The target is a Clan AA aspartic protease from the TACK group.

Target sequence: MGVRVRVSIRYKENNITTVALVNSGYESEIPEIHLPLALARRLGLPLERLRAERYRVVGSETTTYVLGYVEVKVITEDRESEWVRARAVSVPGEPEVLLGDAIIEELGIDVVKPRSGLWRFIDEEKLRRSEEAEYWVE

Starting binder: QKEREKELRKLAKKYKKELIKYLRKNSKSKKHIESPEKFLDELIKLTPKAALNFIFNFPGFDEYLKNQ

The two are predicted to dock like this:
Amino acid sequence: MGVRVRVSIRYKENNITTVALVNSGYESEIPEIHLPLALARRLGLPLERLRAERYRVVGSETTTYVLGYVEVKVITEDRESEWVRARAVSVPGEPEVLLGDAIIEELGIDVVKPRSGLWRFIDEEKLRRSEEAEYWVE
Amino acid sequence: QKEREKELRKLAKKYKKELIKYLRKNSKSKKHIESPEKFLDELIKLTPKAALNFIFNFPGFDEYLKNQ
């Protein structure tokens, strides 16, 4: 349930295309994307440089670990967004890529009917359907 | 390489347990103990070398180990 979009995620020479959940309840001060650790490893983010002090508590129940920075764009059959630089974080046990509210705005995503899975680029009237979820496990 | 990673995973699991002991001794928050444990469980499966680096660079842990 919810709106999902196809994104390309780039780190250095590595590029992975996957499906991300558009999560407007995911508040951040800067463009931010949650990456499952399996995807982060495949993308080549330097996990061996992770340190305990790079985590933060989001709300009263969620701890996140900052992985670094990546670039993200939305891909559809007839249009792509511009690349947006985003802070990459990870939450233990979350198998989906999640887009925070700041990057949703930067990518130009407007969720029109969240339950029905309808969205558009903010500068278009064309409605687009949610993609199917993709999970990164092991 | 698979045998090497298996050995590294065993080592990472051992020191994860030691780190959790350290955190229980030096932390009053259950959430802080559970968060590193879950994170390390995932990291150990994917890349035990990164897990070991995370553990041994955890603030205060090297001093804790010297006193054990």

All structures and effects on binding here are computed predictions, not measurements.

## Round 1

Q: The binder's Phe39, in helix 2, packs against target Leu37, Leu50, Tyr65 and Pro92. Does changing phenylalanine 39 to asparagine make a better or a worse binder?

A: A far worse one, by prediction, with no reliable pose. A small polar amide probably cannot fill this hydrophobic patch.

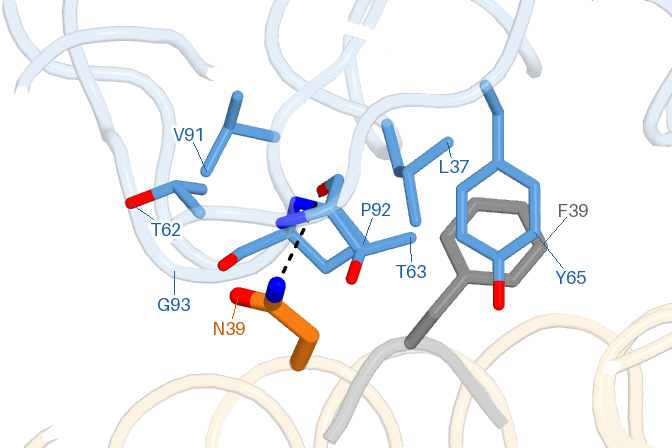
Phenylalanine 39 to asparagine near target Leu37, Tyr65 and Pro92, with the old side chain gray, the new one orange and target residues blue. Only one of the repeated predictions is pictured each time, with dashes for its possible hydrogen bonds; the text goes by what most predictions agree on, which may be fewer bonds.

## Round 2

Q: Binder Glu42, in helix 2, rests on target Pro92 and hydrogen-bonds to the Gly93 backbone. Does changing glutamate 42 to aspartate affect binding?

A: It seems to: predicted binding weakens, and the pose becomes uncertain. Aspartate keeps the charge but may be too short to reach that backbone.

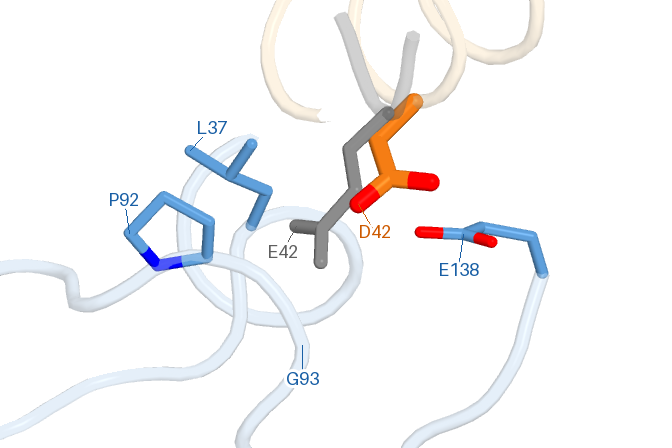
Glutamate 42 to aspartate near target Pro92 and Gly93.

## Round 3

Q: Would changing glutamate 42 to serine, at that same contact with the target's Pro92–Gly93 loop, strengthen the grip?

A: No, the predicted grip weakens, again without a dependable pose. Serine can hydrogen-bond but, like aspartate, probably lacks the reach.

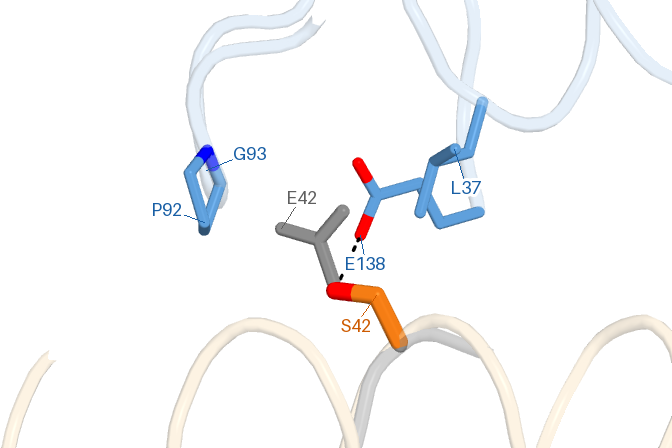
Glutamate 42 to serine near target Pro92 and Gly93.

## Round 4

Q: Binder Glu5, in helix 1, has no steady contact, while Phe39 and Glu42 meet at target Pro92. Is the binder better or worse with glutamate 5 to aspartate, phenylalanine 39 to glutamate and glutamate 42 to histidine?

A: Far worse in the model, with no trustworthy pose. Burying a charge at 39 is a plausible cause, though the changes cannot be separated.

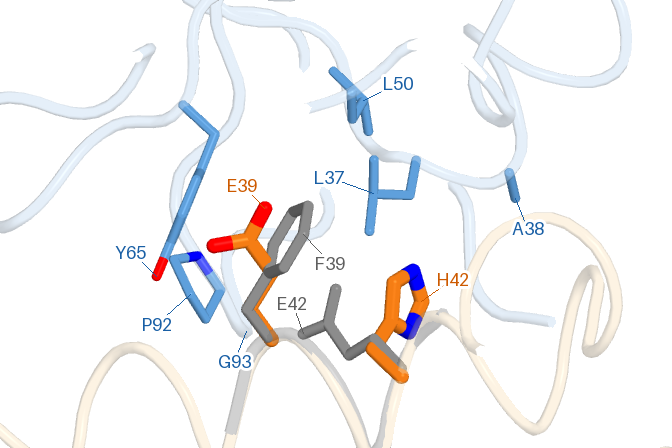
Phenylalanine 39 to glutamate and glutamate 42 to histidine, laid onto the earlier pose near target Leu37, Tyr65 and Pro92.

## Round 5

Q: In helix 2, binder Leu43 touches target Leu47, and binder Leu46 lies against target Leu37, Ala38 and Arg41. Do leucine 43 to glutamate, leucine 46 to serine and the off-interface glutamate 5 to aspartate affect binding?

A: They seem to: predicted binding falls sharply, leaving no clear pose. Making both leucines polar probably strips away hydrophobic packing.

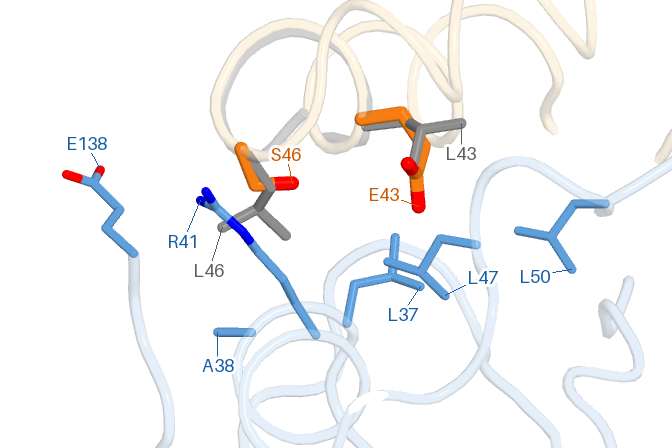
Leucine 43 to glutamate and leucine 46 to serine, laid onto the earlier pose near target Leu37, Arg41 and Leu47.

## Round 6

Q: Binder Phe39 and Leu43 cover a patch including target Leu37, Leu47 and Leu50. Would phenylalanine 39 to methionine with leucine 43 to phenylalanine strengthen the grip?

A: No, the modelled grip is much weaker and the pose unresolved. Both replacements are hydrophobic, so shape probably matters too.

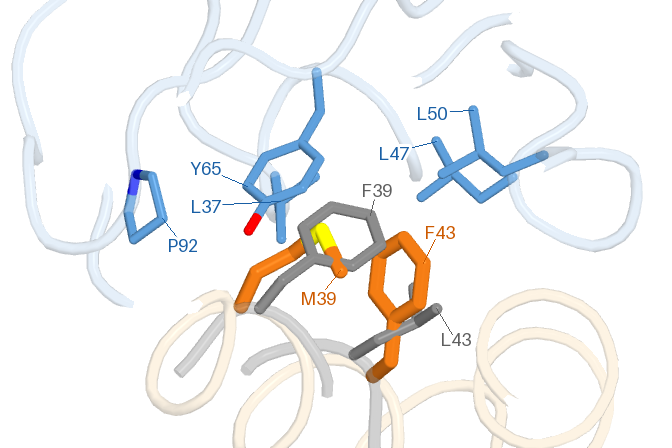
Phenylalanine 39 to methionine and leucine 43 to phenylalanine near target Leu37, Leu47 and Leu50.

## Round 7

Q: Binder Ser35, in helix 2, hydrogen-bonds to target Thr63. Does serine 35 to threonine make a better or a worse binder?

A: A better one, by prediction, and it becomes the running best. Thr35 packs against target Thr63, Tyr65 and Pro92, probably helped by its extra methyl. Binder Lys38 also reaches target Pro92, and binder Leu43 meets target Leu50.

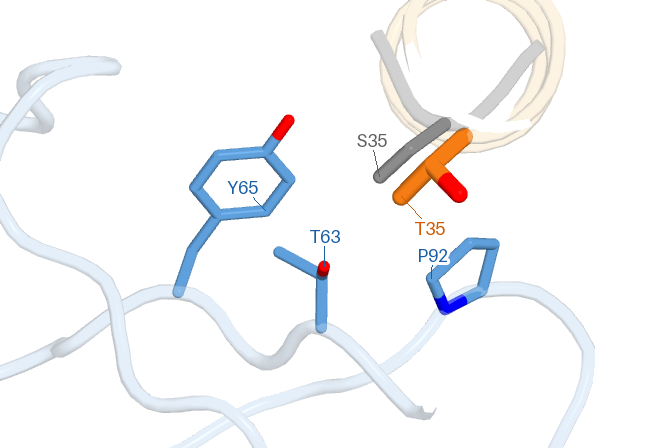
Serine 35 to threonine near target Thr63, Tyr65 and Pro92.

## Round 8

Q: Binder His32, early in helix 2, has no steady target contact. Does histidine 32 to phenylalanine affect binding?

A: It seems to: computed binding weakens. The ring only grazes target Tyr55, and binder Lys38 loses target Pro92. The added hydrophobic surface apparently finds little to cover.

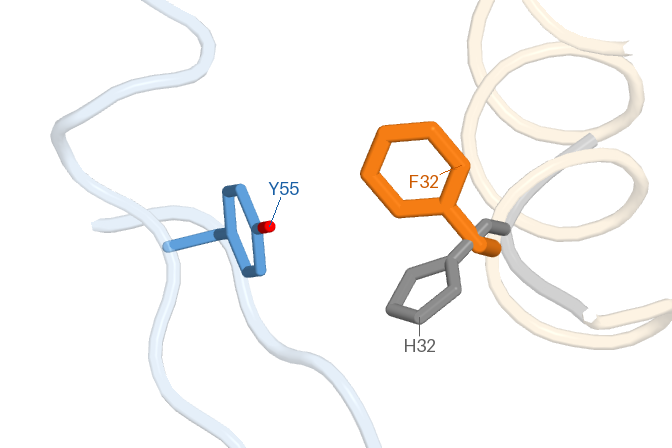
Histidine 32 to phenylalanine near target Tyr55.

## Round 9

Q: Binder Leu43 now sits against target Leu50. Would leucine 43 to tyrosine strengthen the grip?

A: No, the predicted grip weakens greatly, with no credible pose. A large ring may not fit among the target's leucines, consistent with round 6.

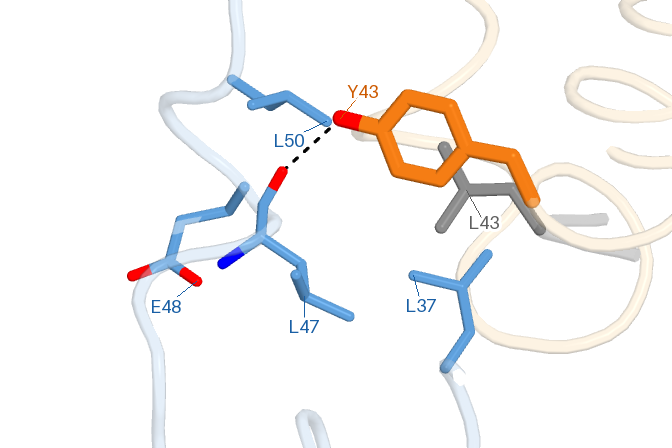
Leucine 43 to tyrosine near target Leu37, Leu47 and Leu50.

## Round 10

Q: Binder Thr47, in a loop, touches target Leu47. Binder Phe54, in helix 3, contacts target Leu50, Arg51, Ala52 and Tyr65. Is the binder better or worse with threonine 47 to glutamate and phenylalanine 54 to tyrosine?

A: Worse, by prediction. Glu47 forms a salt bridge with target Arg41, and Tyr54 hydrogen-bonds to target Tyr65. However, Tyr54 leaves target Leu50 and binder Lys38 leaves target Pro92, so lost packing may outweigh the polar gains.

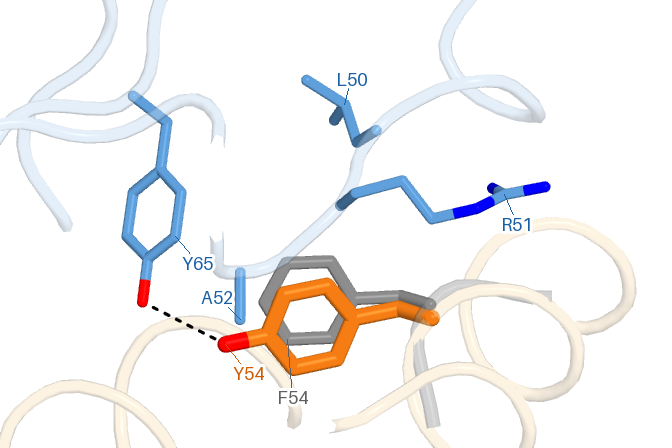
Phenylalanine 54 to tyrosine near target Leu50, Arg51, Ala52 and Tyr65.

## Round 11

Q: The binder's loop residue Ser29 and its His32 lack steady contacts, and its Pro36, in helix 2, just brushes target Tyr65. Do serine 29 to asparagine, histidine 32 to phenylalanine and proline 36 to aspartate affect binding?

A: They seem to: predicted binding improves, and all are kept. Asn29 touches target Glu61, and Phe32 lies against target Arg54, Glu61 and Thr62. Asp36 forms a salt bridge with target Arg54 and hydrogen bonds with target Tyr65. Binder helix 3 loses contacts with target Glu48 and Arg51. Phe32 alone scored worse in round 8, so its new neighbors may help seat it.

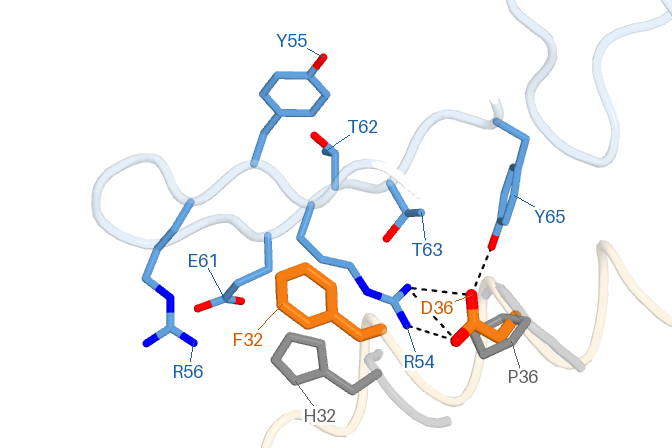
Histidine 32 to phenylalanine and proline 36 to aspartate near target Arg54, Glu61, Thr62 and Tyr65.

## Round 12

Q: Binder Thr47 now barely reaches target Leu47. Would threonine 47 to glutamate strengthen the grip?

A: Yes, it strengthens predicted binding and joins the running best. Glu47 pairs with target Arg41 while packing against target Leu47, probably suiting a spot with both charged and hydrophobic neighbors. Unlike in round 10, it comes alone and in a different background.

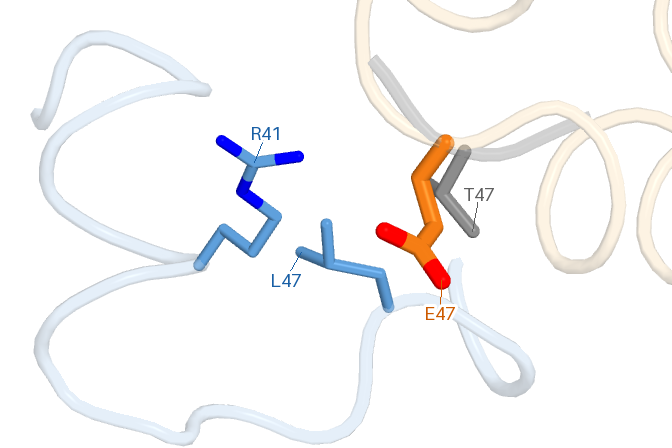
Threonine 47 to glutamate near target Arg41 and Leu47.

## Round 13

Q: Binder Phe32 rests on target Arg54, Glu61 and Thr62. Does phenylalanine 32 to tyrosine make a better or a worse binder?

A: A far worse one, by prediction. Tyr32 keeps only Arg54, and binder Glu47 loses its salt bridge, although binder Leu43 and Ala50 gain target Leu47 and Glu48, respectively. The hydroxyl may fit poorly and shift the binder.

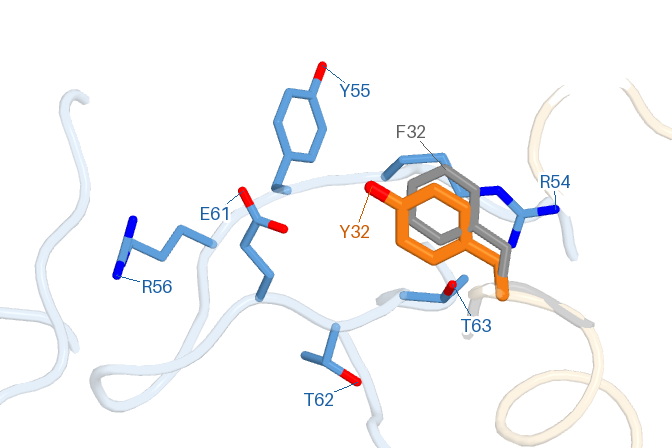
Phenylalanine 32 to tyrosine near target Arg54, Glu61 and Thr62.

## Round 14

Q: Binder Thr35 contacts target Thr63, Tyr65 and Pro92, and binder Phe54 contacts target Leu50, Arg51 and Tyr65. Do threonine 35 to serine and phenylalanine 54 to tyrosine affect binding?

A: They seem to: modelled binding improves, and both carry forward. Ser35 trades packing for side-chain hydrogen bonding to target Tyr65, while Tyr54 touches only target Leu50. Binder Leu43 gains target Leu47 and binder Ala50 gains target Glu48, but binder Phe39 loses target Pro92. These contacts do not clearly explain the gain, and neither change can be credited alone.

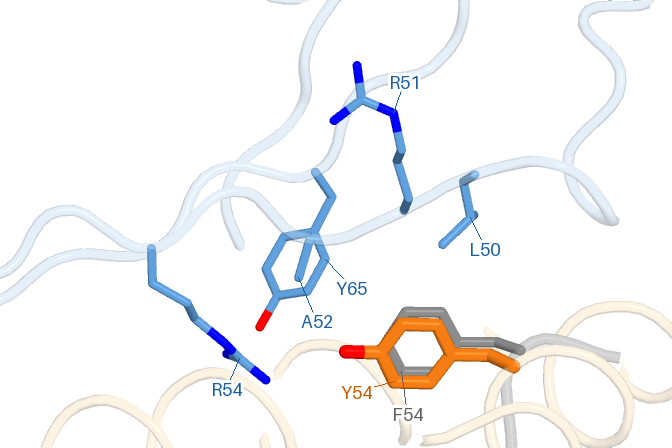
Phenylalanine 54 to tyrosine near target Leu50, Arg51 and Tyr65.

## Round 15

Q: Binder Asp36 bonds with target Arg54 and Tyr65, while binder Phe39 and Tyr54 share target Leu50. Would aspartate 36 to glutamate, phenylalanine 39 to tyrosine and tyrosine 54 to threonine strengthen the grip?

A: No, the computed grip is far weaker, with no settled pose. A longer acid, a buried hydroxyl or a missing ring could each be responsible.

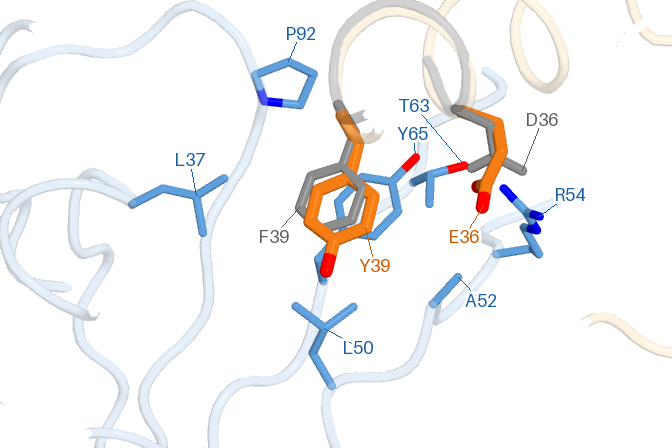
Phenylalanine 39 to tyrosine and aspartate 36 to glutamate, laid onto the earlier pose near target Leu37, Arg54 and Tyr65.

## Round 16

Q: Binder Glu18, in helix 1, and Pro59, in a loop, have no steady contacts, whereas Asp36 holds target Arg54 and Tyr65. Is the binder better or worse with glutamate 18 to lysine, aspartate 36 to proline and proline 59 to alanine?

A: Far worse, by prediction, with no reliable pose. Proline cannot form Asp36's salt bridge or side-chain hydrogen bond, a likely cause, though the other changes may contribute.

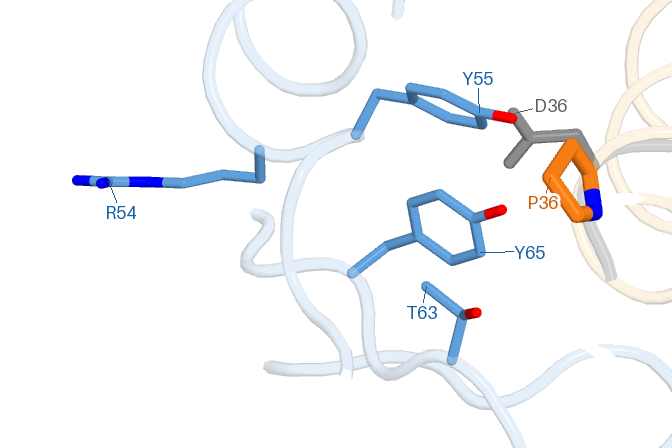
Aspartate 36 to proline near target Arg54 and Tyr65.

## What the target wants

The best design overall comes from round 14. It has a confidently modelled interface and is predicted to bind far better than the start.

Final binder: QKEREKELRKLAKKYKKELIKYLRKNSKNKKFIESDEKFLDELIKLEPKAALNYIFNFPGFDEYLKNQ

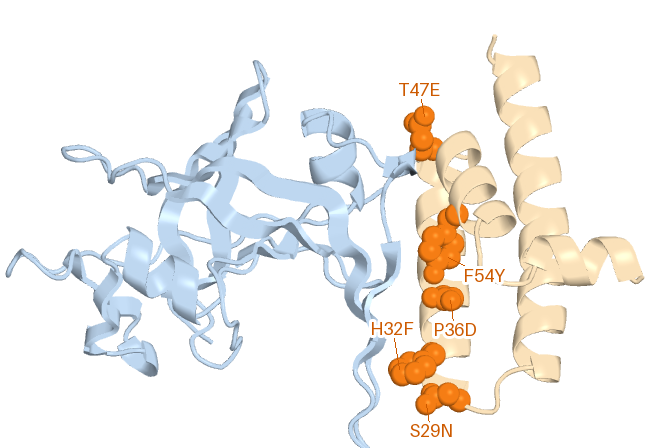
The whole final complex, with the target pale blue, the binder pale orange and side chains that differ from the start as orange spheres.

The predictions favor a closely fitted hydrophobic center on binder helix 2: Phe39, Leu43 and Leu46 against target Leu37, Leu47 and Leu50. Around it they favor well-placed acids, with Glu42 reaching the target's Gly93 backbone, Glu47 pairing with target Arg41, and Asp36 engaging target Arg54 and Tyr65.

Binder Phe32 suits the target surface around Arg54, Glu61 and Thr62 when accompanied by Asn29 and Asp36. Position 35 takes a small hydroxyl-bearing side chain and position 54 an aromatic ring, with the choice apparently depending on the rest of the design.

The predictions disfavor polar or charged replacements in the hydrophobic center, aromatic rings at 43, shorter side chains at 42 and tyrosine at 32.